# Fitting a nanobody to an acidic helical site on a DUF4268 protein

Acidic side chains are costly to bury unless they find new polar partners, while nonpolar surfaces are best shielded from water. This site on a DUF4268 domain-containing protein from Actinomycetes poses both problems at once: aspartates and glutamates surround helical segments bearing tryptophan, alanine and phenylalanine.

Target sequence: MKACSEREYFAFVAERPLMFGIRCLSDLESFLIGYDEHALRHGGPGLDGWRDWLVARRGKDCNHGWTGQVRHLALPEGWASWDITAEQEARVSKLLFTLLDEFLAETEADERDEKAGPR

Starting nanobody (VHH): QVQLVESGGGLVQAGGSLRLSCAASGFTLSRALSAWYRQAPGKEREWVAAIFYRDGLKKYADSVKGRFTISRDNAKNTVYLQMNSLKPEDTAVYYCYVIKNGLYWGQGTQVTVSA

Predicted complex (target, then binder):
Amino acid sequence: MKACSEREYFAFVAERPLMFGIRCLSDLESFLIGYDEHALRHGGPGLDGWRDWLVARRGKDCNHGWTGQVRHLALPEGWASWDITAEQEARVSKLLFTLLDEFLAETEADERDEKAGPR
Amino acid sequence: QVQLVESGGGLVQAGGSLRLSCAASGFTLSRALSAWYRQAPGKEREWVAAIFYRDGLKKYADSVKGRFTISRDNAKNTVYLQMNSLKPEDTAVYYCYVIKNGLYWGQGTQVTVSA
Repeated sequence: MKACSEREYFAFVAERPLMFGIRCLSDLESFLIGYDEHALRHGGPGLDGWRDWLVARRGKDCNHGWTGQVRHLALPEGWASWDITAEQEARVSKLLFTLLDEFLAETEADERDEKAGPR
Repeated sequence: QVQLVESGGGLVQAGGSLRLSCAASGFTLSRALSAWYRQAPGKEREWVAAIFYRDGLKKYADSVKGRFTISRDNAKNTVYLQMNSLKPEDTAVYYCYVIKNGLYWGQGTQVTVSA
């Protein structure tokens, strides 16, 4: 894979999940947790603020991590357990990629901040 | 060198108003998610309001809807929380919170609403 932005990278993952070992929602969640843990170990932002961004987008909070926040957003009818139907998993996965792209677009540093930011 | 500095807190009687300000340096608020949180004595920090830069959407906790308004002044690189019809239950330390390539908290400003 050639050099690309994080938004371009995740768009590619969304188009070709099997290439990344992603066959179901739990694979996708593990993939993103691994991405975030790796970024943390190397000083990158990873998904810093992702949970809180989802809470703000929801307009409500609860005791769930970001995986539960995405489920609340995707499944307004509710969900009785972490083991949801295949149709529900598809809805969660689709919304997750959409929200992740929006989060990254909103929270990434931009060139103006680095060049024109207060000093 | 990113800083968030809150101001505008103080003591006010129930039914009164205050406007909190959060001035940012080190990055541009017009391209960041900005939010307010609060923490009352003996309670956990709770989300109050947020403003999204991309679509201008504003979101509020149910407890403050209709009374509080979040806004942003891009020229001053400042986000505001206008608090009207204040109640004793609004007494808390209010924190500015920003997400931009990482996450940032202000030091907090005390709001005290007397009966």

All structures and changes in binding come from computation, not laboratory measurement. Numbering runs sequentially along each chain rather than following an antibody scheme. Each candidate is built on and compared with the template, the best design so far.

At the start, the nanobody's Leu33 (CDR1) and Phe52 (CDR2) lie against the target's Trp53. CDR3 reaches target Asp48, Gly49 and Asp52, as well as the stretch from Thr107 to Asp113.

## Candidate 1: Lys100Arg

Lys100Arg, in CDR3, is predicted to weaken binding. Lysine rests against the target's Ala109 and forms salt bridges with its Asp110 and Asp113. Arginine keeps those bridges but leans on Asp113 instead of Ala109. Since the charge is conserved, the cost may lie in how the broader guanidinium group fits. The template keeps lysine.

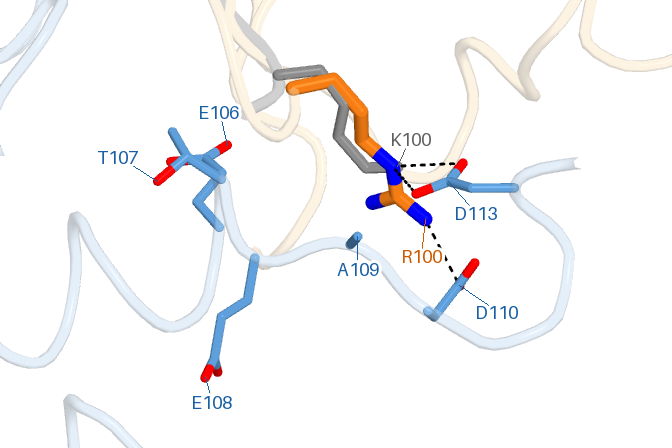
Lys100Arg near target Ala109, Asp110 and Asp113, with the old side chain gray, the new one orange and target residues blue. The close-ups each come from a single predicted structure, whose polar contacts are dashed; only those that persist from model to model count as bonds in the text.

## Candidate 2: Asn101Gly

With Asn101Gly, predicted binding is improved. This CDR3 position gives up contact with the target's Pro45 and Ala109 but retains its backbone-to-backbone hydrogen bond with target Thr107. The binder's Lys100 also loses its bridge to target Asp110. These losses do not explain a gain; glycine may let the loop settle with less strain. The edit enters the template.

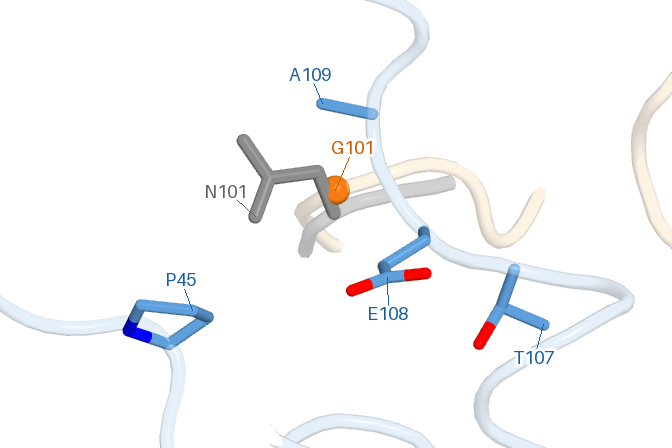
Asn101Gly beside target Pro45, Thr107 and Ala109.

## Candidate 3: Phe52Met

Phe52Met is predicted to be severely damaging. In CDR2, the phenyl ring lies against the target's Trp53, Ala56, Arg57 and Glu106, whereas the methionine variant cannot be placed reliably on the target. Methionine is also hydrophobic, so a flat, rigid shape probably matters here. Phenylalanine stays.

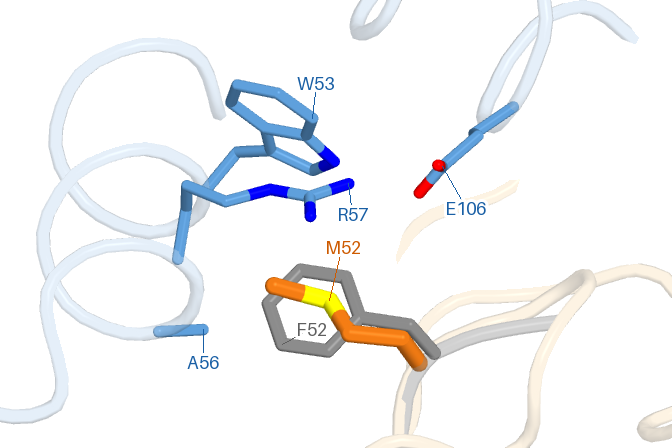
Phe52Met among target Trp53, Ala56, Arg57 and Glu106.

## Candidate 4: Leu33Val

The CDR1 edit Leu33Val is computed to be unfavorable. Valine still meets the target's Trp53 and now touches its Glu106. Elsewhere, polar contacts appear, including one from binder Tyr37 to target Asp52, while binder Lys59 leaves target Gly59. The added contacts bring no net benefit, perhaps because the shorter side chain fills the space beside the tryptophan less well. Leucine is retained.

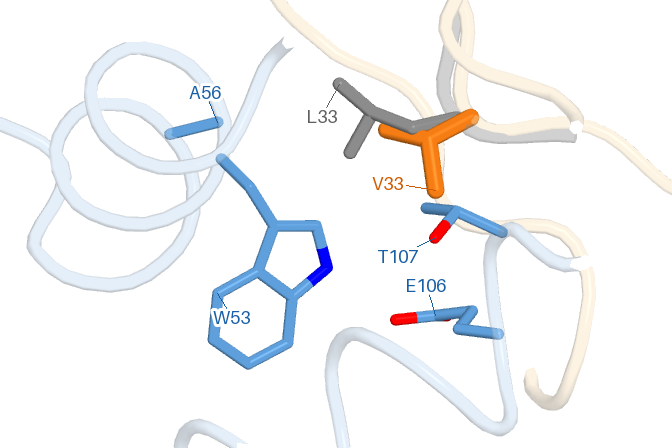
Leu33Val next to target Trp53 and Glu106.

## Candidate 5: Ala50Ile

Predicted binding is sharply reduced by Ala50Ile. The CDR2 alanine only grazes the target's Ala56, and with isoleucine the complex has no dependable arrangement. A light contact need not mean spare room: the branched side chain may hold the two surfaces apart. The edit is dropped.

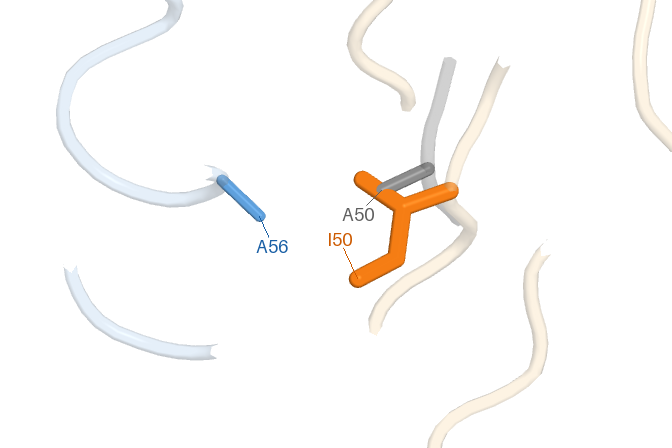
Ala50Ile facing target Ala56.

## Candidate 6: Ile99Gln

Ile99Gln is predicted to weaken binding. Both residues at this CDR3 position contact the target's Gly49 and Thr107, and glutamine adds a hydrogen bond to the Gly49 backbone. Binder Lys100 meanwhile loses its bridge to target Asp113. The new bond may not repay the cost of moving an amide out of water into a spot suited to hydrocarbon. Isoleucine remains.

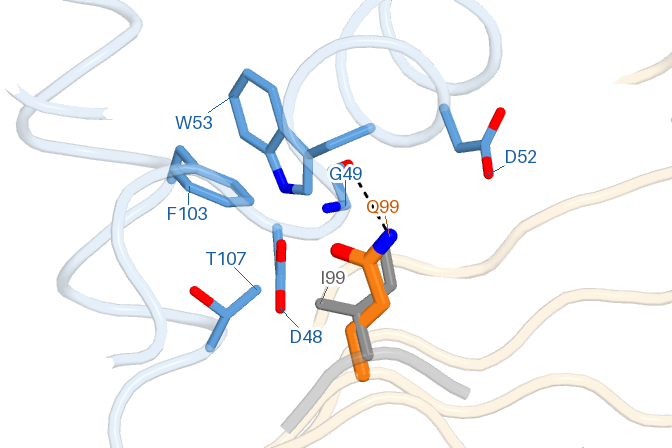
Ile99Gln near target Gly49, Trp53, Phe103 and Thr107.

## Candidate 7: Phe52Trp

Phe52Trp is computed to be strongly unfavorable. Phenylalanine's fit among the target's Trp53, Ala56, Arg57 and Glu106 gives way to an uncertain binding mode. Aromatic character alone is apparently insufficient, and the larger indole may not fit. The template is unchanged.

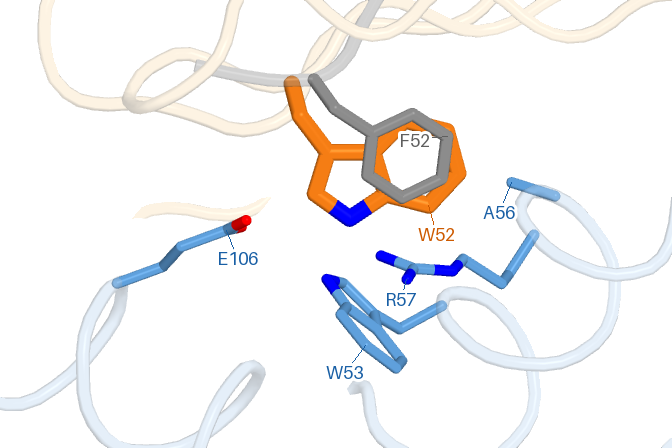
Phe52Trp with target Trp53, Ala56, Arg57 and Glu106.

## Candidate 8: Thr28Asn + Phe52Trp + Lys100Leu

Together, Thr28Asn + Phe52Trp + Lys100Leu are predicted to be highly damaging. In the template, Thr28 of CDR1 hydrogen-bonds to the target's Asp113 and Lys100 pairs with the same carboxylate. The variant has no trustworthy placement. Phe52Trp has this effect by itself, so the other edits cannot be judged. None is kept.

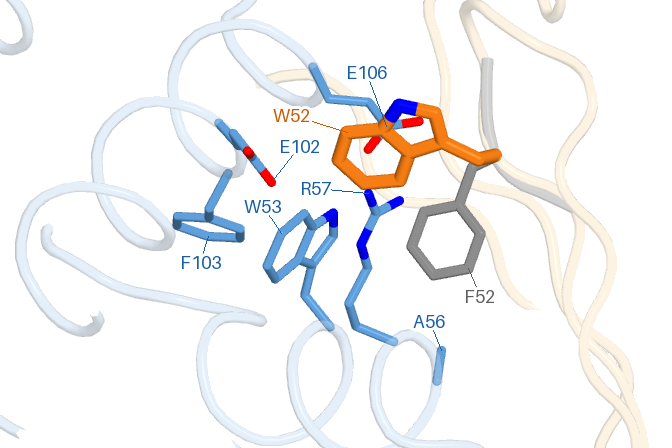
Phe52Trp near target Trp53, Ala56, Arg57 and Glu106, with the variant laid onto the earlier design's pose.

## Candidate 9: Thr28Leu

Thr28Leu leaves predicted binding essentially unchanged. Leucine cannot replace threonine's side-chain hydrogen bond to the target's Asp113 and finds no lasting contact. Binder Lys100 loses its bridge to Asp113 too, suggesting that these peripheral polar interactions contribute little. The template keeps threonine.

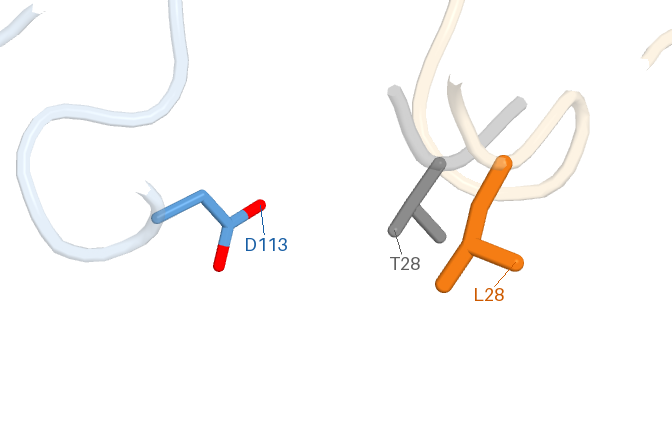
Thr28Leu near target Asp113.

## Candidate 10: Gly102Arg

Gly102Arg is predicted to strengthen binding. The CDR3 glycine has no persistent partner, but arginine reaches along the target's Pro45 and hydrogen-bonds to the backbone of its Gly43 and Gly44. A long hydrogen-bond donor plausibly suits this loop's carbonyls. Other contacts shift: binder Tyr37 takes over from Tyr97 in bonding to target Asp52, and binder Ala50 settles against target Ala56. Arg102 joins the template.

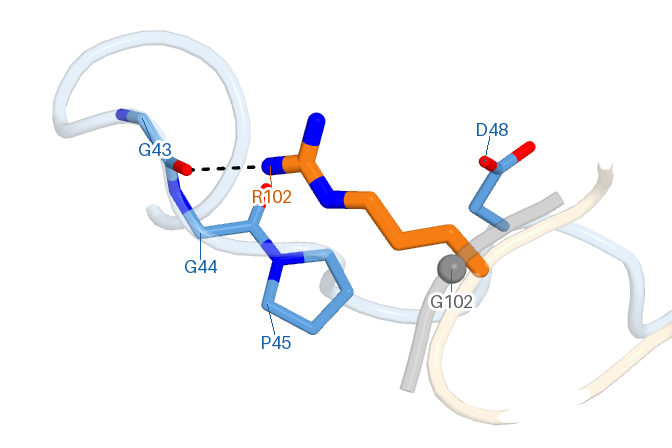
Gly102Arg alongside target Gly43, Gly44, Pro45 and Asp48.

## Candidate 11: Leu33Phe

Leu33Phe is predicted to be tolerated, with no clear change. The ring preserves leucine's contacts with the target's Trp53 and Ala56 and adds Glu106. Binder Ile99 gains target Phe103, but binder Ala50 and Lys59 lose their contacts with target Ala56 and Gly59. The extra bulk seems to redistribute packing without improving it, and leucine stays.

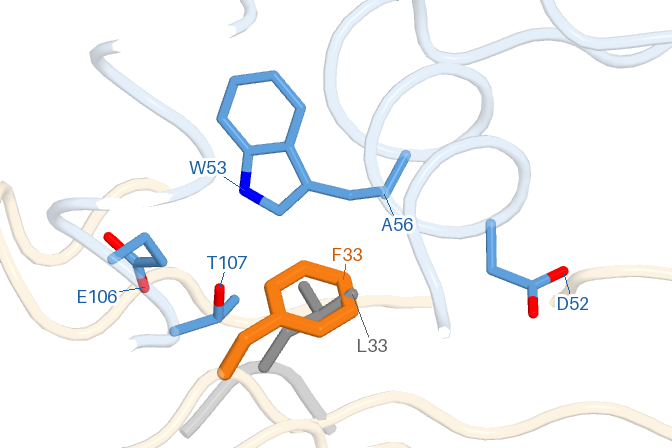
Leu33Phe against target Trp53, Ala56 and Glu106.

## Candidate 12: Arg31Lys + Tyr53Ser + Leu103Ser

The combination Arg31Lys + Tyr53Ser + Leu103Ser is predicted to be advantageous. In CDR1, arginine's salt bridge to the target's Asp113 is lost, and lysine merely brushes target residues 106 to 108. In CDR2, tyrosine has no stable contact in this template, whereas serine bonds to target Glu106 through both backbone and side chain. In CDR3, Ser103 gives up leucine's contact with target Gly49, keeps the backbone bond to target Asp48 and adds a side-chain one.

Binder Tyr97 also regains its bond to target Asp52, and Arg102 shifts from target Pro45 toward Asp48. Small hydroxyl groups are plausible partners for carboxylates at close range, but no edit can be credited individually. All three are carried forward.

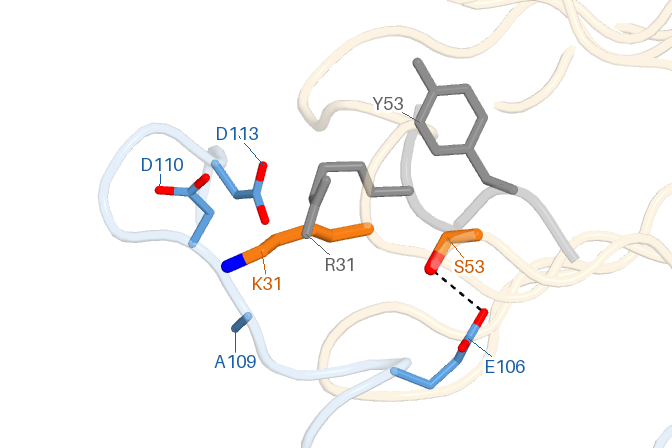
Arg31Lys and Tyr53Ser with target Glu106, Ala109, Asp110 and Asp113.

## Candidate 13: Leu33Phe

On the updated template, Leu33Phe again leaves predicted binding about the same. Leucine contacts the target's Trp53, and phenylalanine extends to its Ala56 and Glu106. However, binder Ile99 loses target Trp53 and binder Lys59 loses target Gly59, so gains and losses may cancel. The edit is not adopted.

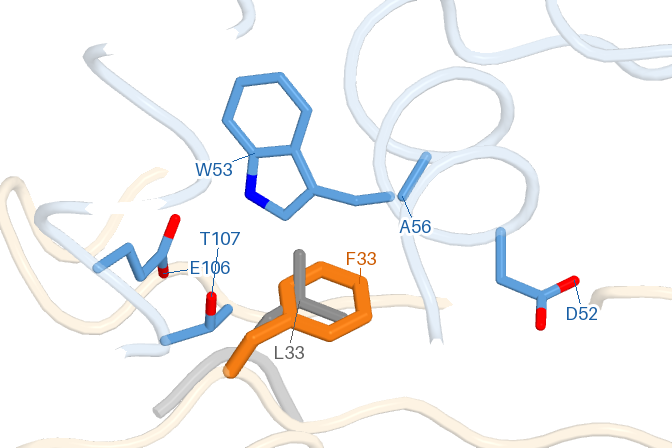
Leu33Phe beside target Trp53, Ala56 and Glu106.

## Candidate 14: Ala32Asn + Phe52Ser + Tyr104Phe

Ala32Asn + Phe52Ser + Tyr104Phe is predicted to weaken binding greatly, and no convincing complex emerges. In the template, Ala32 of CDR1 only skims the target's Glu106, and Tyr104 of CDR3 has no regular partner. Removing the ring that meets target Trp53 is the likeliest cause, given the single edits at binder position 52, but this candidate does not isolate it. The set is discarded.

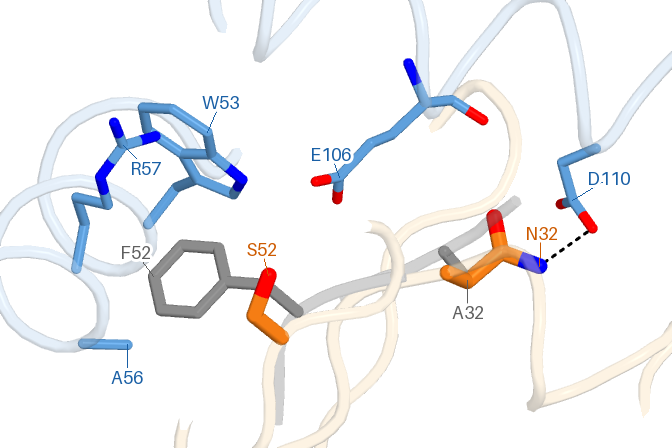
Phe52Ser and Ala32Asn near target Trp53, Ala56, Arg57 and Glu106.

## Candidate 15: Phe27Asn + Phe52Ile + Gly101Arg

Predicted binding is reduced with Phe27Asn + Phe52Ile + Gly101Arg. Position 27 in CDR1 has no sustained target contact either way. Ile52 retains the target's Ala56 but loses Trp53, Arg57 and Glu106. Arg101 lacks glycine's backbone bond to target Thr107, and binder Ser53 loses its backbone bond to target Glu106. The complex still has a defined arrangement, but either the CDR2 or the CDR3 change could account for the decline. The template stands.

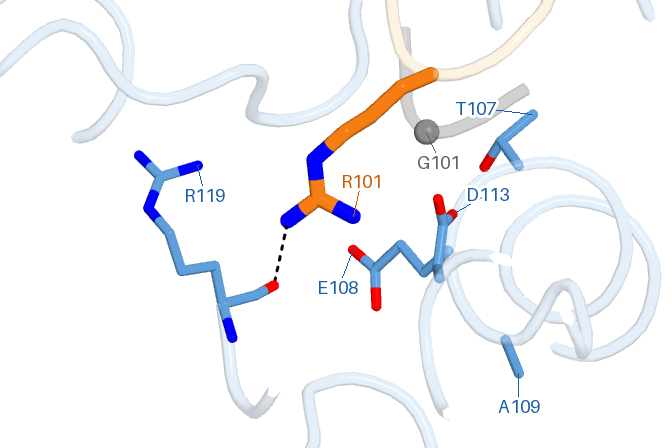
Gly101Arg near target Thr107, Glu108, Ala109 and Asp113.

## Candidate 16: Leu33Ala

Leu33Ala is computed to be unfavorable. Alanine no longer reaches the target's Trp53 and touches its Glu106 instead. Taken with valine and phenylalanine, this suggests that the position needs at least leucine's bulk to cover the tryptophan well. Leucine is kept.

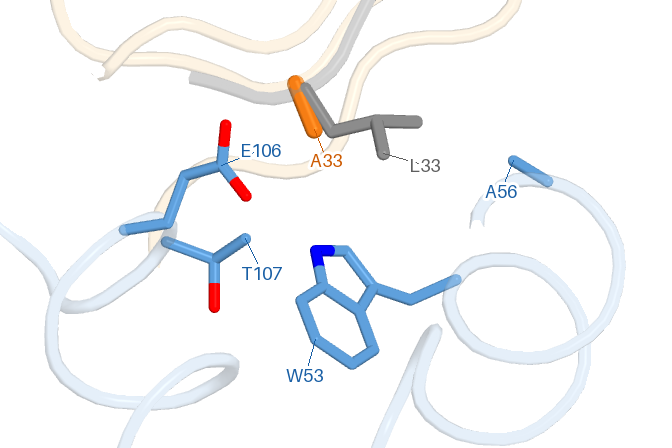
Leu33Ala with target Trp53 and Glu106.

## Candidate 17: Phe52Glu

With Phe52Glu, predicted binding is drastically reduced, and the nanobody's position becomes uncertain. Glutamate could in principle pair with the target's Arg57, but it removes the ring from target Trp53 and Ala56 and would bring negative charge near Glu106. Both effects probably count against it. Phenylalanine remains.

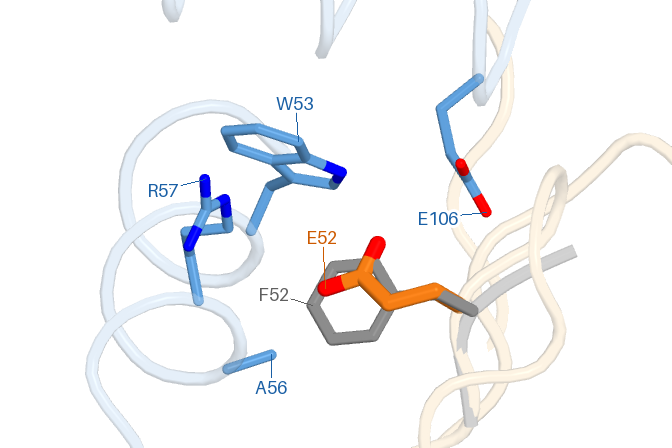
Phe52Glu among target Trp53, Ala56, Arg57 and Glu106, with the variant laid onto the earlier design's pose.

## The best design

Candidate 12 is the overall best, carrying Arg31Lys + Tyr53Ser + Asn101Gly + Gly102Arg + Leu103Ser. Its predicted binding is much improved over the start, and its interface is modelled with confidence.

Final sequence: QVQLVESGGGLVQAGGSLRLSCAASGFTLSKALSAWYRQAPGKEREWVAAIFSRDGLKKYADSVKGRFTISRDNAKNTVYLQMNSLKPEDTAVYYCYVIKGRSYWGQGTQVTVSA

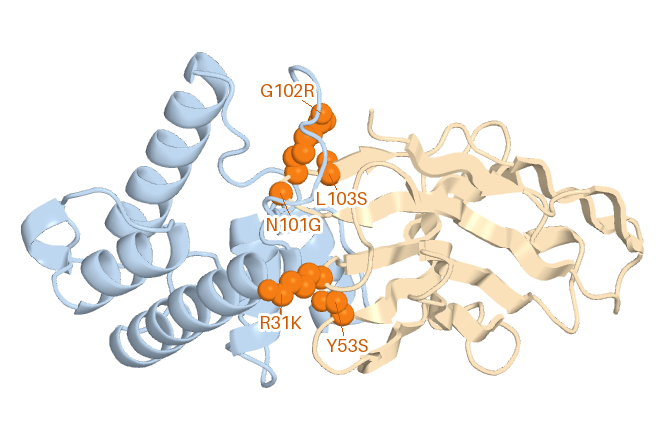
The final complex, with the target pale blue, the binder pale orange and side chains that differ from the start as orange spheres.

## What this target wants from a binder

The predictions favor a closely fitted hydrophobic center around the target's Trp53 and Ala56. Binder position 52 prefers phenylalanine to every replacement tried. Position 33 suits leucine or phenylalanine, position 50 prefers small alanine to isoleucine, and position 99 prefers isoleucine to glutamine. Framework Trp47 extends this surface over target Val55, Ala56 and Gly59.

Around that center, the favored design supplies hydrogen-bond donors to the target's acids. Binder Ser53 meets target Glu106, Tyr37 and Tyr97 meet target Asp52, and Arg102 and Ser103 meet target Asp48, with the arginine now forming a salt bridge. The serines are supported only as part of a combined change. Glycine is favored at binder position 101, where the backbone bonds to target Thr107, and lysine is preferred to arginine at 100. Contacts with target Asp113 appear less important.

The predictions argue against replacing the binder's Phe52, shrinking Leu33, adding bulk at Ala50 or making Ile99 polar. Extra contacts alone are a poor guide here, since several candidates gain them without any improvement in predicted binding.